# Mutations in an antibody Fv against a Rho-binding antiterminator

The surface covered by the binder, on a Rho-binding antiterminator from Hymenobacteraceae, consisted mainly of a loop near the C-terminus, rich in aromatic and charged residues, and an adjoining aromatic patch on the strands. The binder was an antibody Fv with a heavy chain (HC) and a light chain (LC). All structures were predicted, and every effect came from comparing modelled interfaces rather than from measurement.

Target sequence: MAPSVYKPIDCGFHDVLEATITQRTYTHLQYFTDLWEFTTVTGLLKNLVSERNAEGLAEYLVIDTGERIRLDRVVNVNGTFAPPFRHYHDFTCDC

Starting design: VH: QVQLVQSGGGLVKPGGSLRLSCAASGFTSSNKWMSWIRQAPGKGLEWVSDIDLDSGDTEYADFVKGRLTISRDNVKNSMYLHMNSLRVEDTAVYYCARAYKGRKVWGQGTLVTVSA VL: EIVMTQSPGTLSLSPGETATLSCRASQMGEFSTVAWYQQRRGQAPRLLIYGIDKRATDTPDRFRGSGSGTDFILTISRLEPEDFAVYYCQYVSIEGVTFGQGTKLEIK

Predicted starting complex, target first:
């Protein structure tokens, strides 16, 4: 399965990510890796960064473990779901 | 302890209407999505609809075609399935369900029978 | 419009054996994932596996999920009497939610 092209996320969910970074508390995050693996991690959300590549501008969430996660692959933070992933609510980590 | 308690249901003629209820208690997680899932007698599971009790956002399976609608009442911590223009193929046990702490919690099920 | 096809329809085994249940999605959806549910006679379904291979809370470790692409497997090792039930796979994508038709695991 080929990787999808980055699509900017919902502004409201972007605000949730920014607020979570400001809170500086350990966060349960669920996302899809570049290999399409549904993954849960607990860590501090440190920053949002933008990078330009051959296909255009993409945004990434940086966590304290060093992982960088493309924003359109983030499913939820602490059980708050990104709009495209509303069907995934059954798989919430123990938050 | 968390619990989903269902009510409503029964026998109705084709074209008729019913309202199913599902009351939640004991849930403390921020994820407040709830689901309706149905199962026709002797058949498999079929997803019907979801609602987020916080935002009121909803999702529906394609077969619903506006005949079944989901709503909430946050004072009672409840969701409802409003069933209209019922058909014989809507005959099923209807379950409500909600995720909680790594498991999925289910109501006891409510039988809806649509027959002439 | 993803169809989930389970095989076999019925699997007859004895306690202590290993069951292998298959589920195939008709096509690949964006950000897709798979879950497995158990339903014992007369009971509501129970979530066993989500995210293809992650056990839900209280799921015994003898239940293992695997798969990729369109092909997914539930393996149940050292079958216990309470494991004889119907199993449903569930496909979840941005476009929607689909259950398979079920595999009945019955005691031989």
């Amino acid at each position: 399965m080929a990787p999808s092209v980055y699509k900017p996320i919902d502004c409201g969910f972007h605000d949730v990510l920014e607020a979570t970074i400001t809170q500086r508390t350990y966060t349960h995050l669920q996302y899809f890796t570049d290999l399409w693996e549904f993954t849960t991690v607990t860590g501090l959300l440190k920053n949002l960064v933008s990078e330009r590549n051959a296909e255009g501008l993409a945004e990434y969430l940086v966590i304290d473990t060093g992982e960088r996660i493309r924003l359109d692959r983030v499913v939820n933070v602490n059980g708050t779901f990104a709009p495209p992933f509303r069907h995934y609510h059954d798989f919430t980590c123990d938050c | 302890q968390v619990q989903l308690v269902q009510s409503g249901g029964g026998l109705v003629k084709p074209g008729g209407s019913l309202r199913l209820s599902c009351a939640a208690s004991g849930f403390t997680s921020s994820n407040k999505w709830m689901s309706w899932i149905r199962q026709a007698p002797g058949k498999g599971l079929e997803w019907v609809s979801d609602i987020d009790l916080d935002s009121g956002d909803t999702e529906y399976a394609d077969f619903v075609k506006g005949r079944l609608t989901i709503s909430r009442d946050n004072v009672k911590n409840s969701m409802y399935l409003h069933m209209n223009s019922l058909r014989v193929e809507d005959t099923a046990v209807y379950y409500c369900a909600r995720a909680y702490k790594g498991r999925k919690v289910w109501g006891q099920g409510t039988l809806v029978t649509v027959s002439a | 419009e993803i169809v989930m096809t389970q095989s076999p329809g019925t699997l007859s085994l004895s306690p202590g054996e290993t069951a292998t249940l298959s589920c195939r999605a008709s096509q690949m959806g964006e950000f897709s994932t798979v879950a497995w549910y158990q339903q014992r006679r007369g009971q509501a379904p129970r979530l066993l596996i989500y995210g293809i291979d992650k056990r839900a809370t209280d799921t015994p470790d003898r239940f293992r999920g695997s798969g990729s692409g369109t092909d997914f497997i539930l393996t149940i090792s050292r079958l216990e009497p309470e494991d004889f039930a119907v199993y449903y796979c569930q496909y979840v994508s941005i476009e929607g939610v689909t259950f398979g038709q079920g595999t009945k695991l019955e005691i031989k």

Numbering runs sequentially along each chain, not by an antibody scheme. Binder residues are marked HC or LC, and unmarked residues belong to the target. Each round mutated the reference, the best design up to that point, and was compared with it.

## Round 1

The mutation of W to L at HC position 33, in CDR-H1, ranked far worse. The tryptophan had lain against R86 and H89, whereas leucine touched F81 and H89. HC N31 also lost its hydrogen bond to the H89 backbone. New hydrogen bonds nearby did not compensate, suggesting that a broad ring suited the flat arginine and histidine side chains.

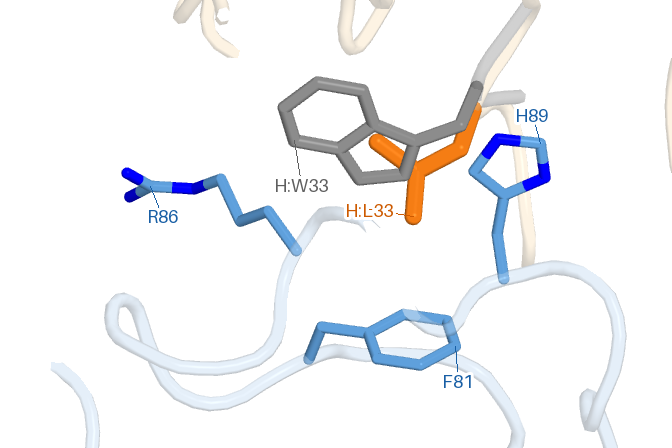
W to L at HC position 33 beside F81, R86 and H89, with the old side chain gray, the new one orange and target residues blue. Each close-up shows one of several predicted models, with close polar atoms joined by dashes; only those that persist from model to model count as bonds in the text.

## Round 2

Predicted binding was improved by S to I at HC position 30 together with G to T at LC position 29, and this design became the reference. The serine had hydrogen-bonded to the N78 backbone, while isoleucine only grazed N78, G79 and T80. LC position 29 remained at the fringe of M1. Their neighbours gained contacts, HC N31 with G79 and LC E30 with S4, so the benefit may have been indirect; neither mutation could be credited alone.

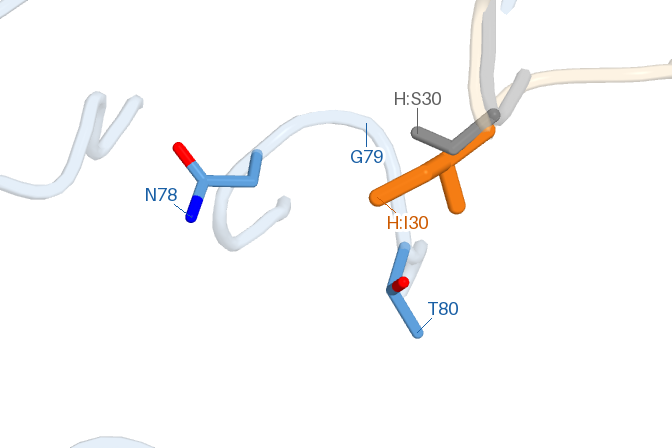
S to I at HC position 30, with N78, G79 and T80.

## Round 3

With G to N at HC position 102, predicted binding was unchanged, and the reference stayed. This CDR-H3 glycine had skimmed T92 and D94. Asparagine lay just as loosely by F91, T92 and C93, with no hydrogen bond for its amide.

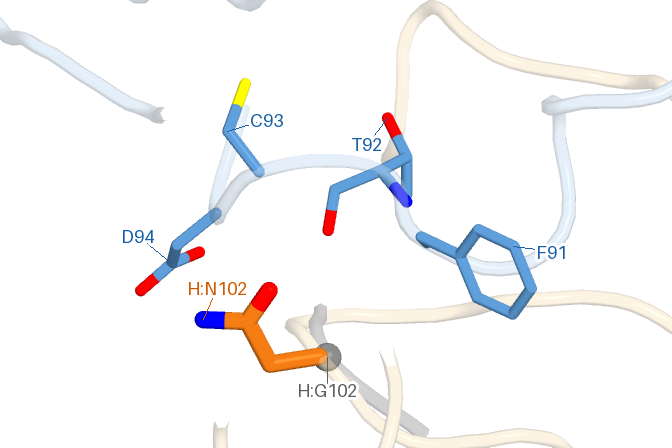
G to N at HC position 102, with F91, T92, C93 and D94.

## Round 4

Changing Y to V at LC position 50 was expected to reduce affinity and was not kept. The framework tyrosine had spanned F38 and F91, but valine reached only F91. Losing that aromatic bridge probably outweighed a new salt bridge between LC E30 and R73.

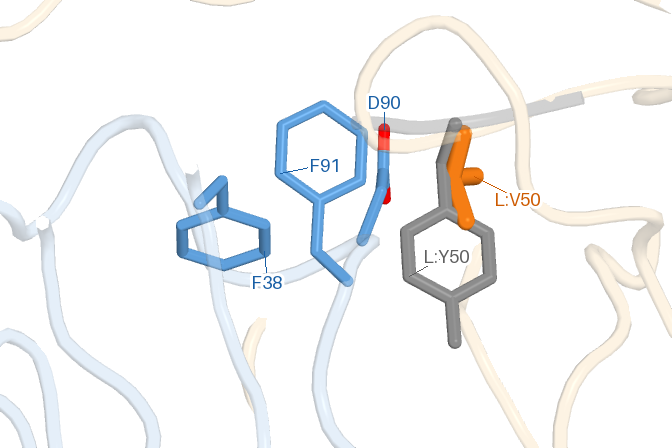
Y to V at LC position 50, with F38, D90 and F91.

## Round 5

Two CDR-L1 mutations, T to I at LC position 29 and T to Y at LC position 33, together ranked worse. The isoleucine lost the faint contact with M1. Tyrosine kept the threonine's partners, Y88 and F91, but LC A35 and LC V92 both lost F91. The larger ring may have crowded this cluster, although its effect was not isolated.

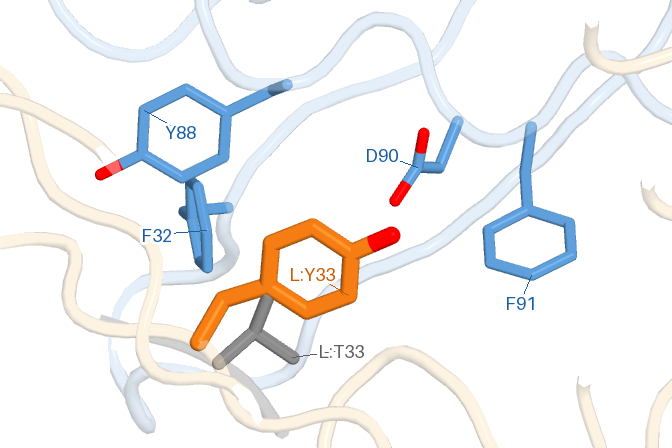
T to Y at LC position 33, with F32, Y88, D90 and F91.

## Round 6

A design with D to N at HC position 52 ranked level with the reference and was set aside. Neither side chain made a lasting contact from this CDR-H2 site, so removing the charge apparently mattered little.

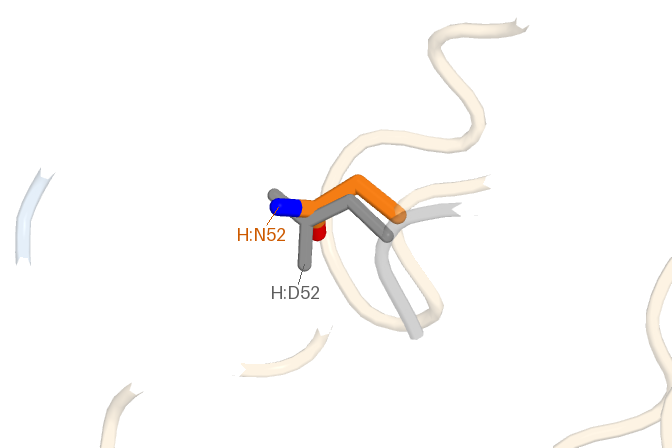
D to N at HC position 52, with no target residue near enough to draw.

## Round 7

Combining W to S at HC position 33 with T to V at LC position 33 greatly reduced predicted binding. Serine retained H89 but lost R86, and HC N31 lost G79 and F81. Valine added F32 and F38 to the threonine's contacts. Given round 1, removal of the tryptophan was the likelier cause.

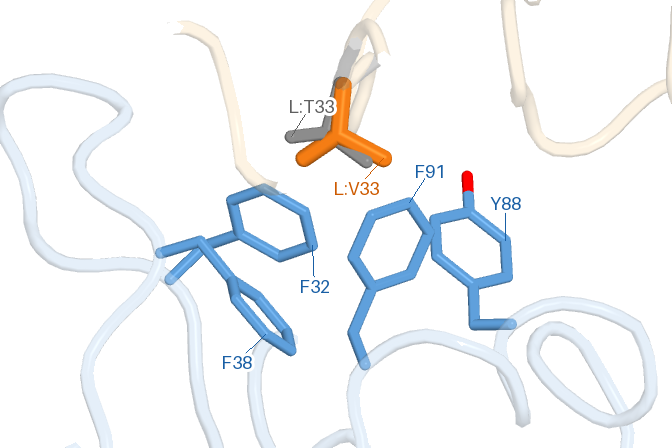
T to V at LC position 33, with F32, F38, Y88 and F91.

## Round 8

Replacing F with N at LC position 31 made no clear difference to the ranking, so phenylalanine was retained. Its ring had rested on F32, R73 and F85. Asparagine still touched both phenylalanines, kept the backbone hydrogen bond to Y88 and formed a hydrogen bond to R73. A polar contact could apparently stand in for the ring's packing on the arginine.

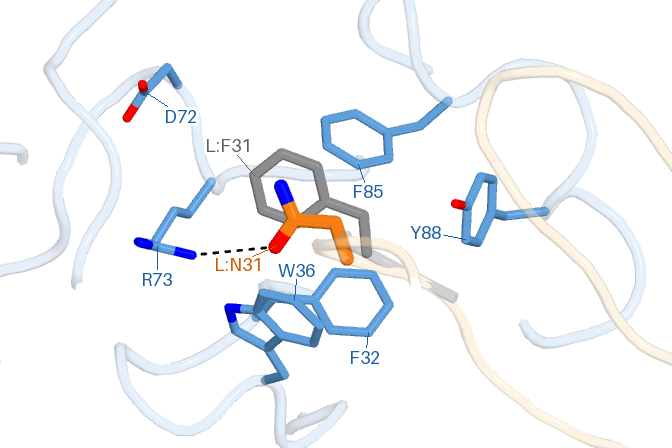
F to N at LC position 31, with F32, W36, D72, R73, F85 and Y88.

## Round 9

The mutation of G to E at LC position 51, in CDR-L2, was expected to reduce affinity sharply. Glycine had hardly reached F38. Glutamate pressed against it, while LC Y50 lost its own contact there and HC N31 lost G79 and F81. The added side chain probably displaced a better partner and put a charge against a nonpolar ring.

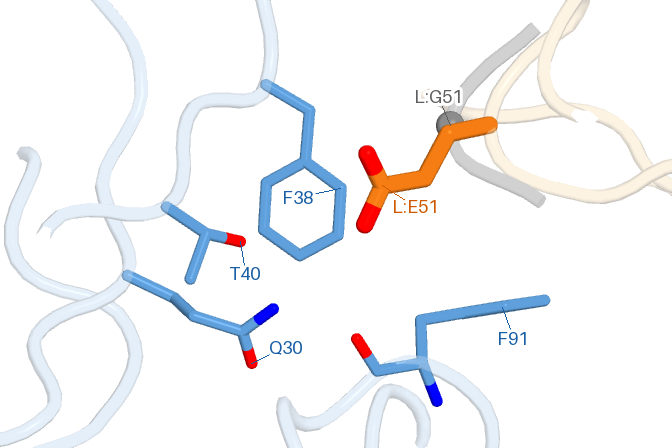
G to E at LC position 51, with Q30, F38, T40 and F91.

## Round 10

S to E at HC position 35, paired with Y to R at LC position 50, ranked far below the reference. The serine had brushed H89, but glutamate found no stable partner. Arginine exchanged the tyrosine's packing on F38 and F91 for a hydrogen bond to the F91 backbone, and HC N31 lost three partners. This agreed with round 4 on the tyrosine's value, though either new charge could have contributed.

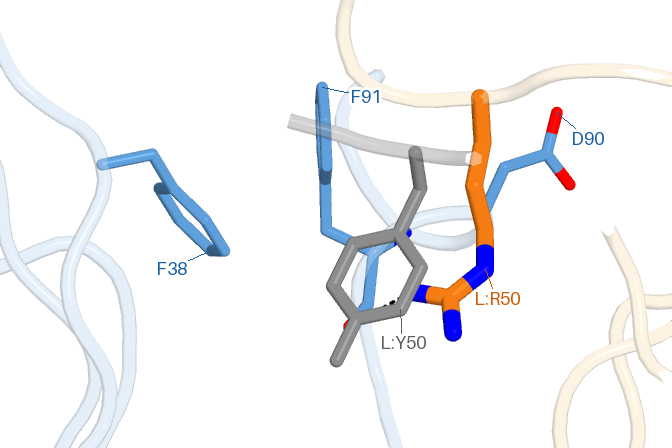
Y to R at LC position 50, with F38, D90 and F91.

## Round 11

Changing G to A at LC position 96 was expected to enhance affinity and gave a new reference. Both residues only grazed H87 from CDR-L3. The LC E30 salt bridge to R73 appeared, but it had also done so without improvement in rounds 4, 6 and 8. The contacts therefore did not explain the gain; alanine may have stiffened the loop.

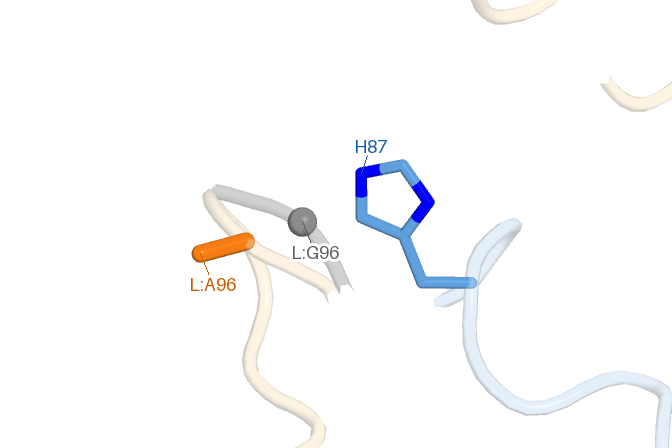
G to A at LC position 96, with H87.

## Round 12

Predicted binding was unchanged by K to R at HC position 101, and lysine stayed. Both residues hydrogen-bonded to D94 through the CDR-H3 backbone, an interaction that the exchange of basic side chains left intact.

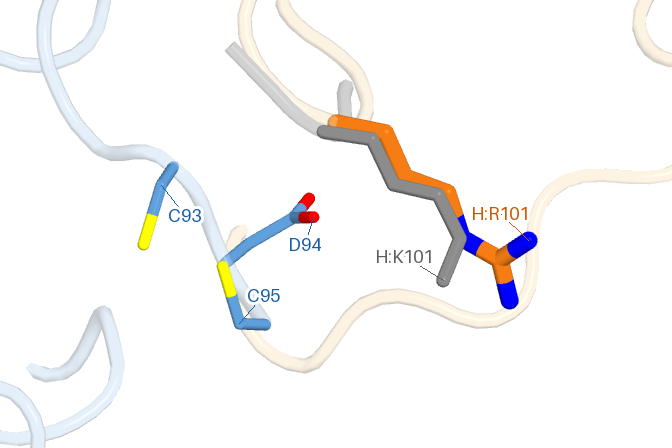
K to R at HC position 101, with C93, D94 and C95.

## Round 13

The design carrying D to Q at HC position 50 and E to L at LC position 30 ranked far worse. The aspartate had packed on and hydrogen-bonded to H89, while the glutamate had joined S4, W36 and R73. The variant could not be placed reliably on the target, so its contacts were unknown. Removing two acidic anchors at once was a plausible cause.

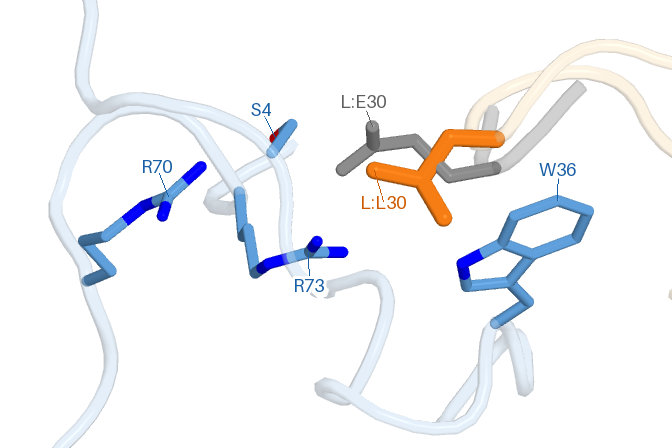
E to L at LC position 30, with the variant laid onto the earlier pose beside S4, W36, R70 and R73.

## Round 14

Predicted binding fell steeply with K to Y at HC position 104 and I to Y at LC position 94. The lysine's salt bridge to D90 vanished, and its replacement made no steady contact. The LC tyrosine kept P84 and the backbone bond to Y88 but lost F85. H89 also lost three HC partners and gained two in the LC, suggesting a rearrangement that could not be assigned to either mutation.

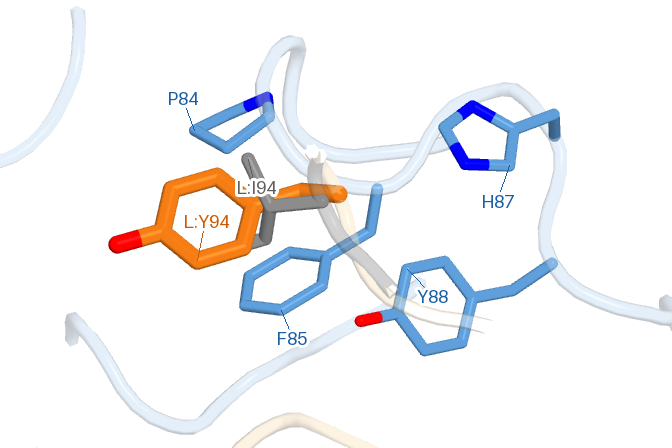
I to Y at LC position 94, with P84, F85, H87 and Y88.

## Round 15

N to Q at HC position 31, together with E to L at LC position 30, ranked much worse. Glutamine preserved the bond to the H89 backbone but traded G79 and F81 for T92. Leucine touched M1 and W36 but could not replace the glutamate's hydrogen bond to S4 or salt bridge to R73. Both designs with this leucine fared badly, but each carried a second mutation.

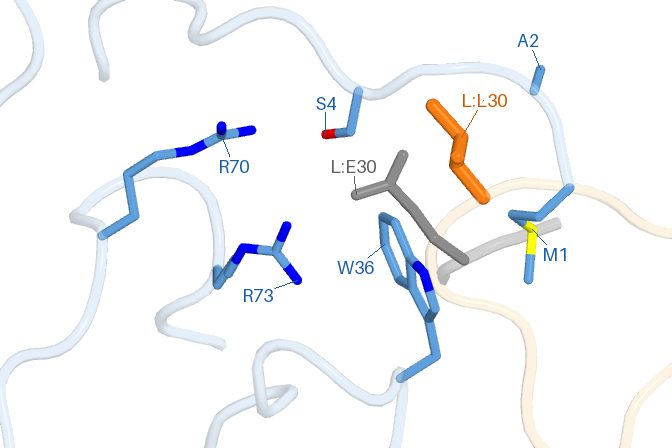
E to L at LC position 30, with M1, A2, S4, W36, R70 and R73.

## Round 16

After I to G at HC position 30, the design ranked about the same, and isoleucine was kept. Its slight contacts with N78, G79 and T80 disappeared at no evident cost, suggesting that the side chain introduced in round 2 contributed little directly.

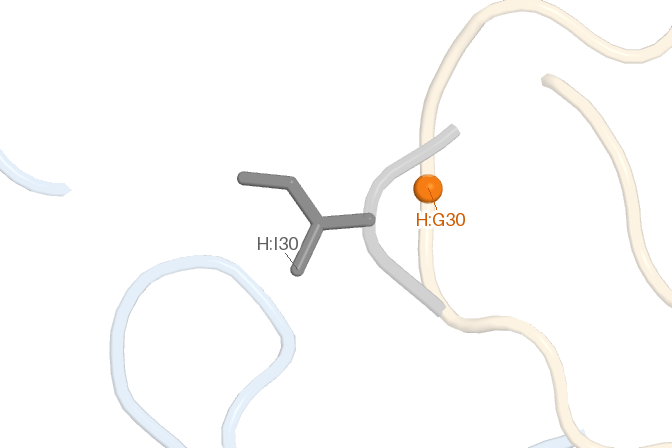
I to G at HC position 30, with the old binder laid onto the new pose and no target residue near enough to draw.

## Round 17

G to S at LC position 51 and S to Q at LC position 93 together were expected to reduce affinity substantially. The new serine packed on F38, while glutamine, like its predecessor, only skimmed H87 and Y88. LC T33 lost F32, and LC E30 lost its salt bridge. As in round 9, a side chain at LC position 51 may have been poorly accommodated, though the glutamine could have shared responsibility.

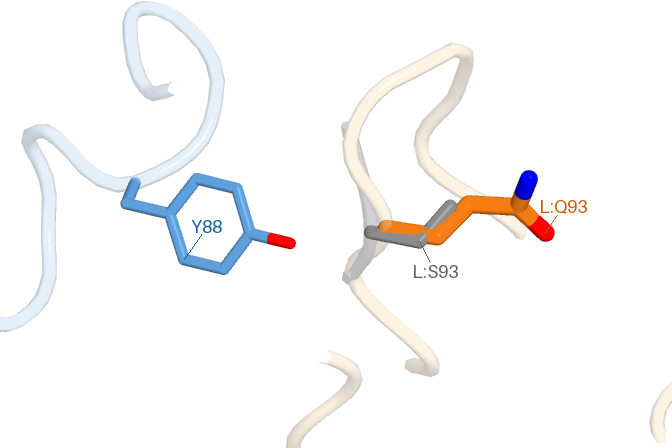
S to Q at LC position 93, with Y88.

## What the predictions favor

The best design was the reference from round 11, which ranked better than the start and had a confidently predicted interface. It carried S to I at HC position 30, G to T at LC position 29 and G to A at LC position 96.

Final design: VH: QVQLVQSGGGLVKPGGSLRLSCAASGFTSINKWMSWIRQAPGKGLEWVSDIDLDSGDTEYADFVKGRLTISRDNVKNSMYLHMNSLRVEDTAVYYCARAYKGRKVWGQGTLVTVSA VL: EIVMTQSPGTLSLSPGETATLSCRASQMTEFSTVAWYQQRRGQAPRLLIYGIDKRATDTPDRFRGSGSGTDFILTISRLEPEDFAVYYCQYVSIEAVTFGQGTKLEIK

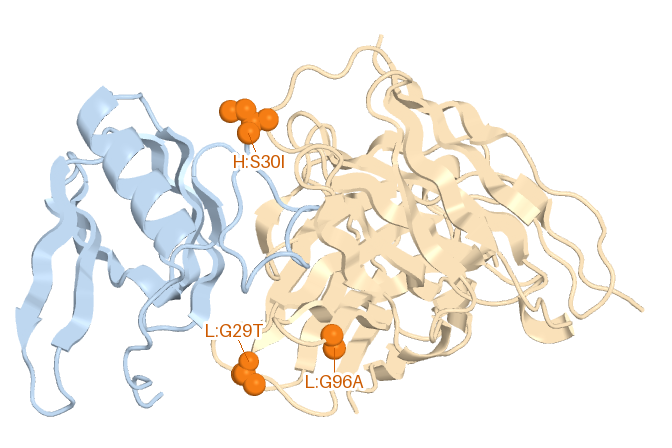
The final complex, with the target pale blue, the binder pale orange and side chains that differ from the start as orange spheres.

The predictions favored a binder that held the loop from R86 to F91 along with the neighbouring aromatic patch. Single mutations supported a broad ring at HC W33 against R86 and H89, an aromatic at LC Y50 spanning F38 and F91, glycine at LC position 51 and alanine at LC position 96. Paired mutations suggested, less firmly, keeping acids at HC D50 for H89 and LC E30 for R73, a positive charge at HC K104 for D90, a short amide at HC N31, and modest bulk at LC positions 33 and 94.

HC positions 30, 52, 101 and 102 and LC position 31 tolerated the substitutions tried. The changes to avoid were shrinking the two aromatic anchors, crowding F38 and removing the charged partners of the target's polar side chains.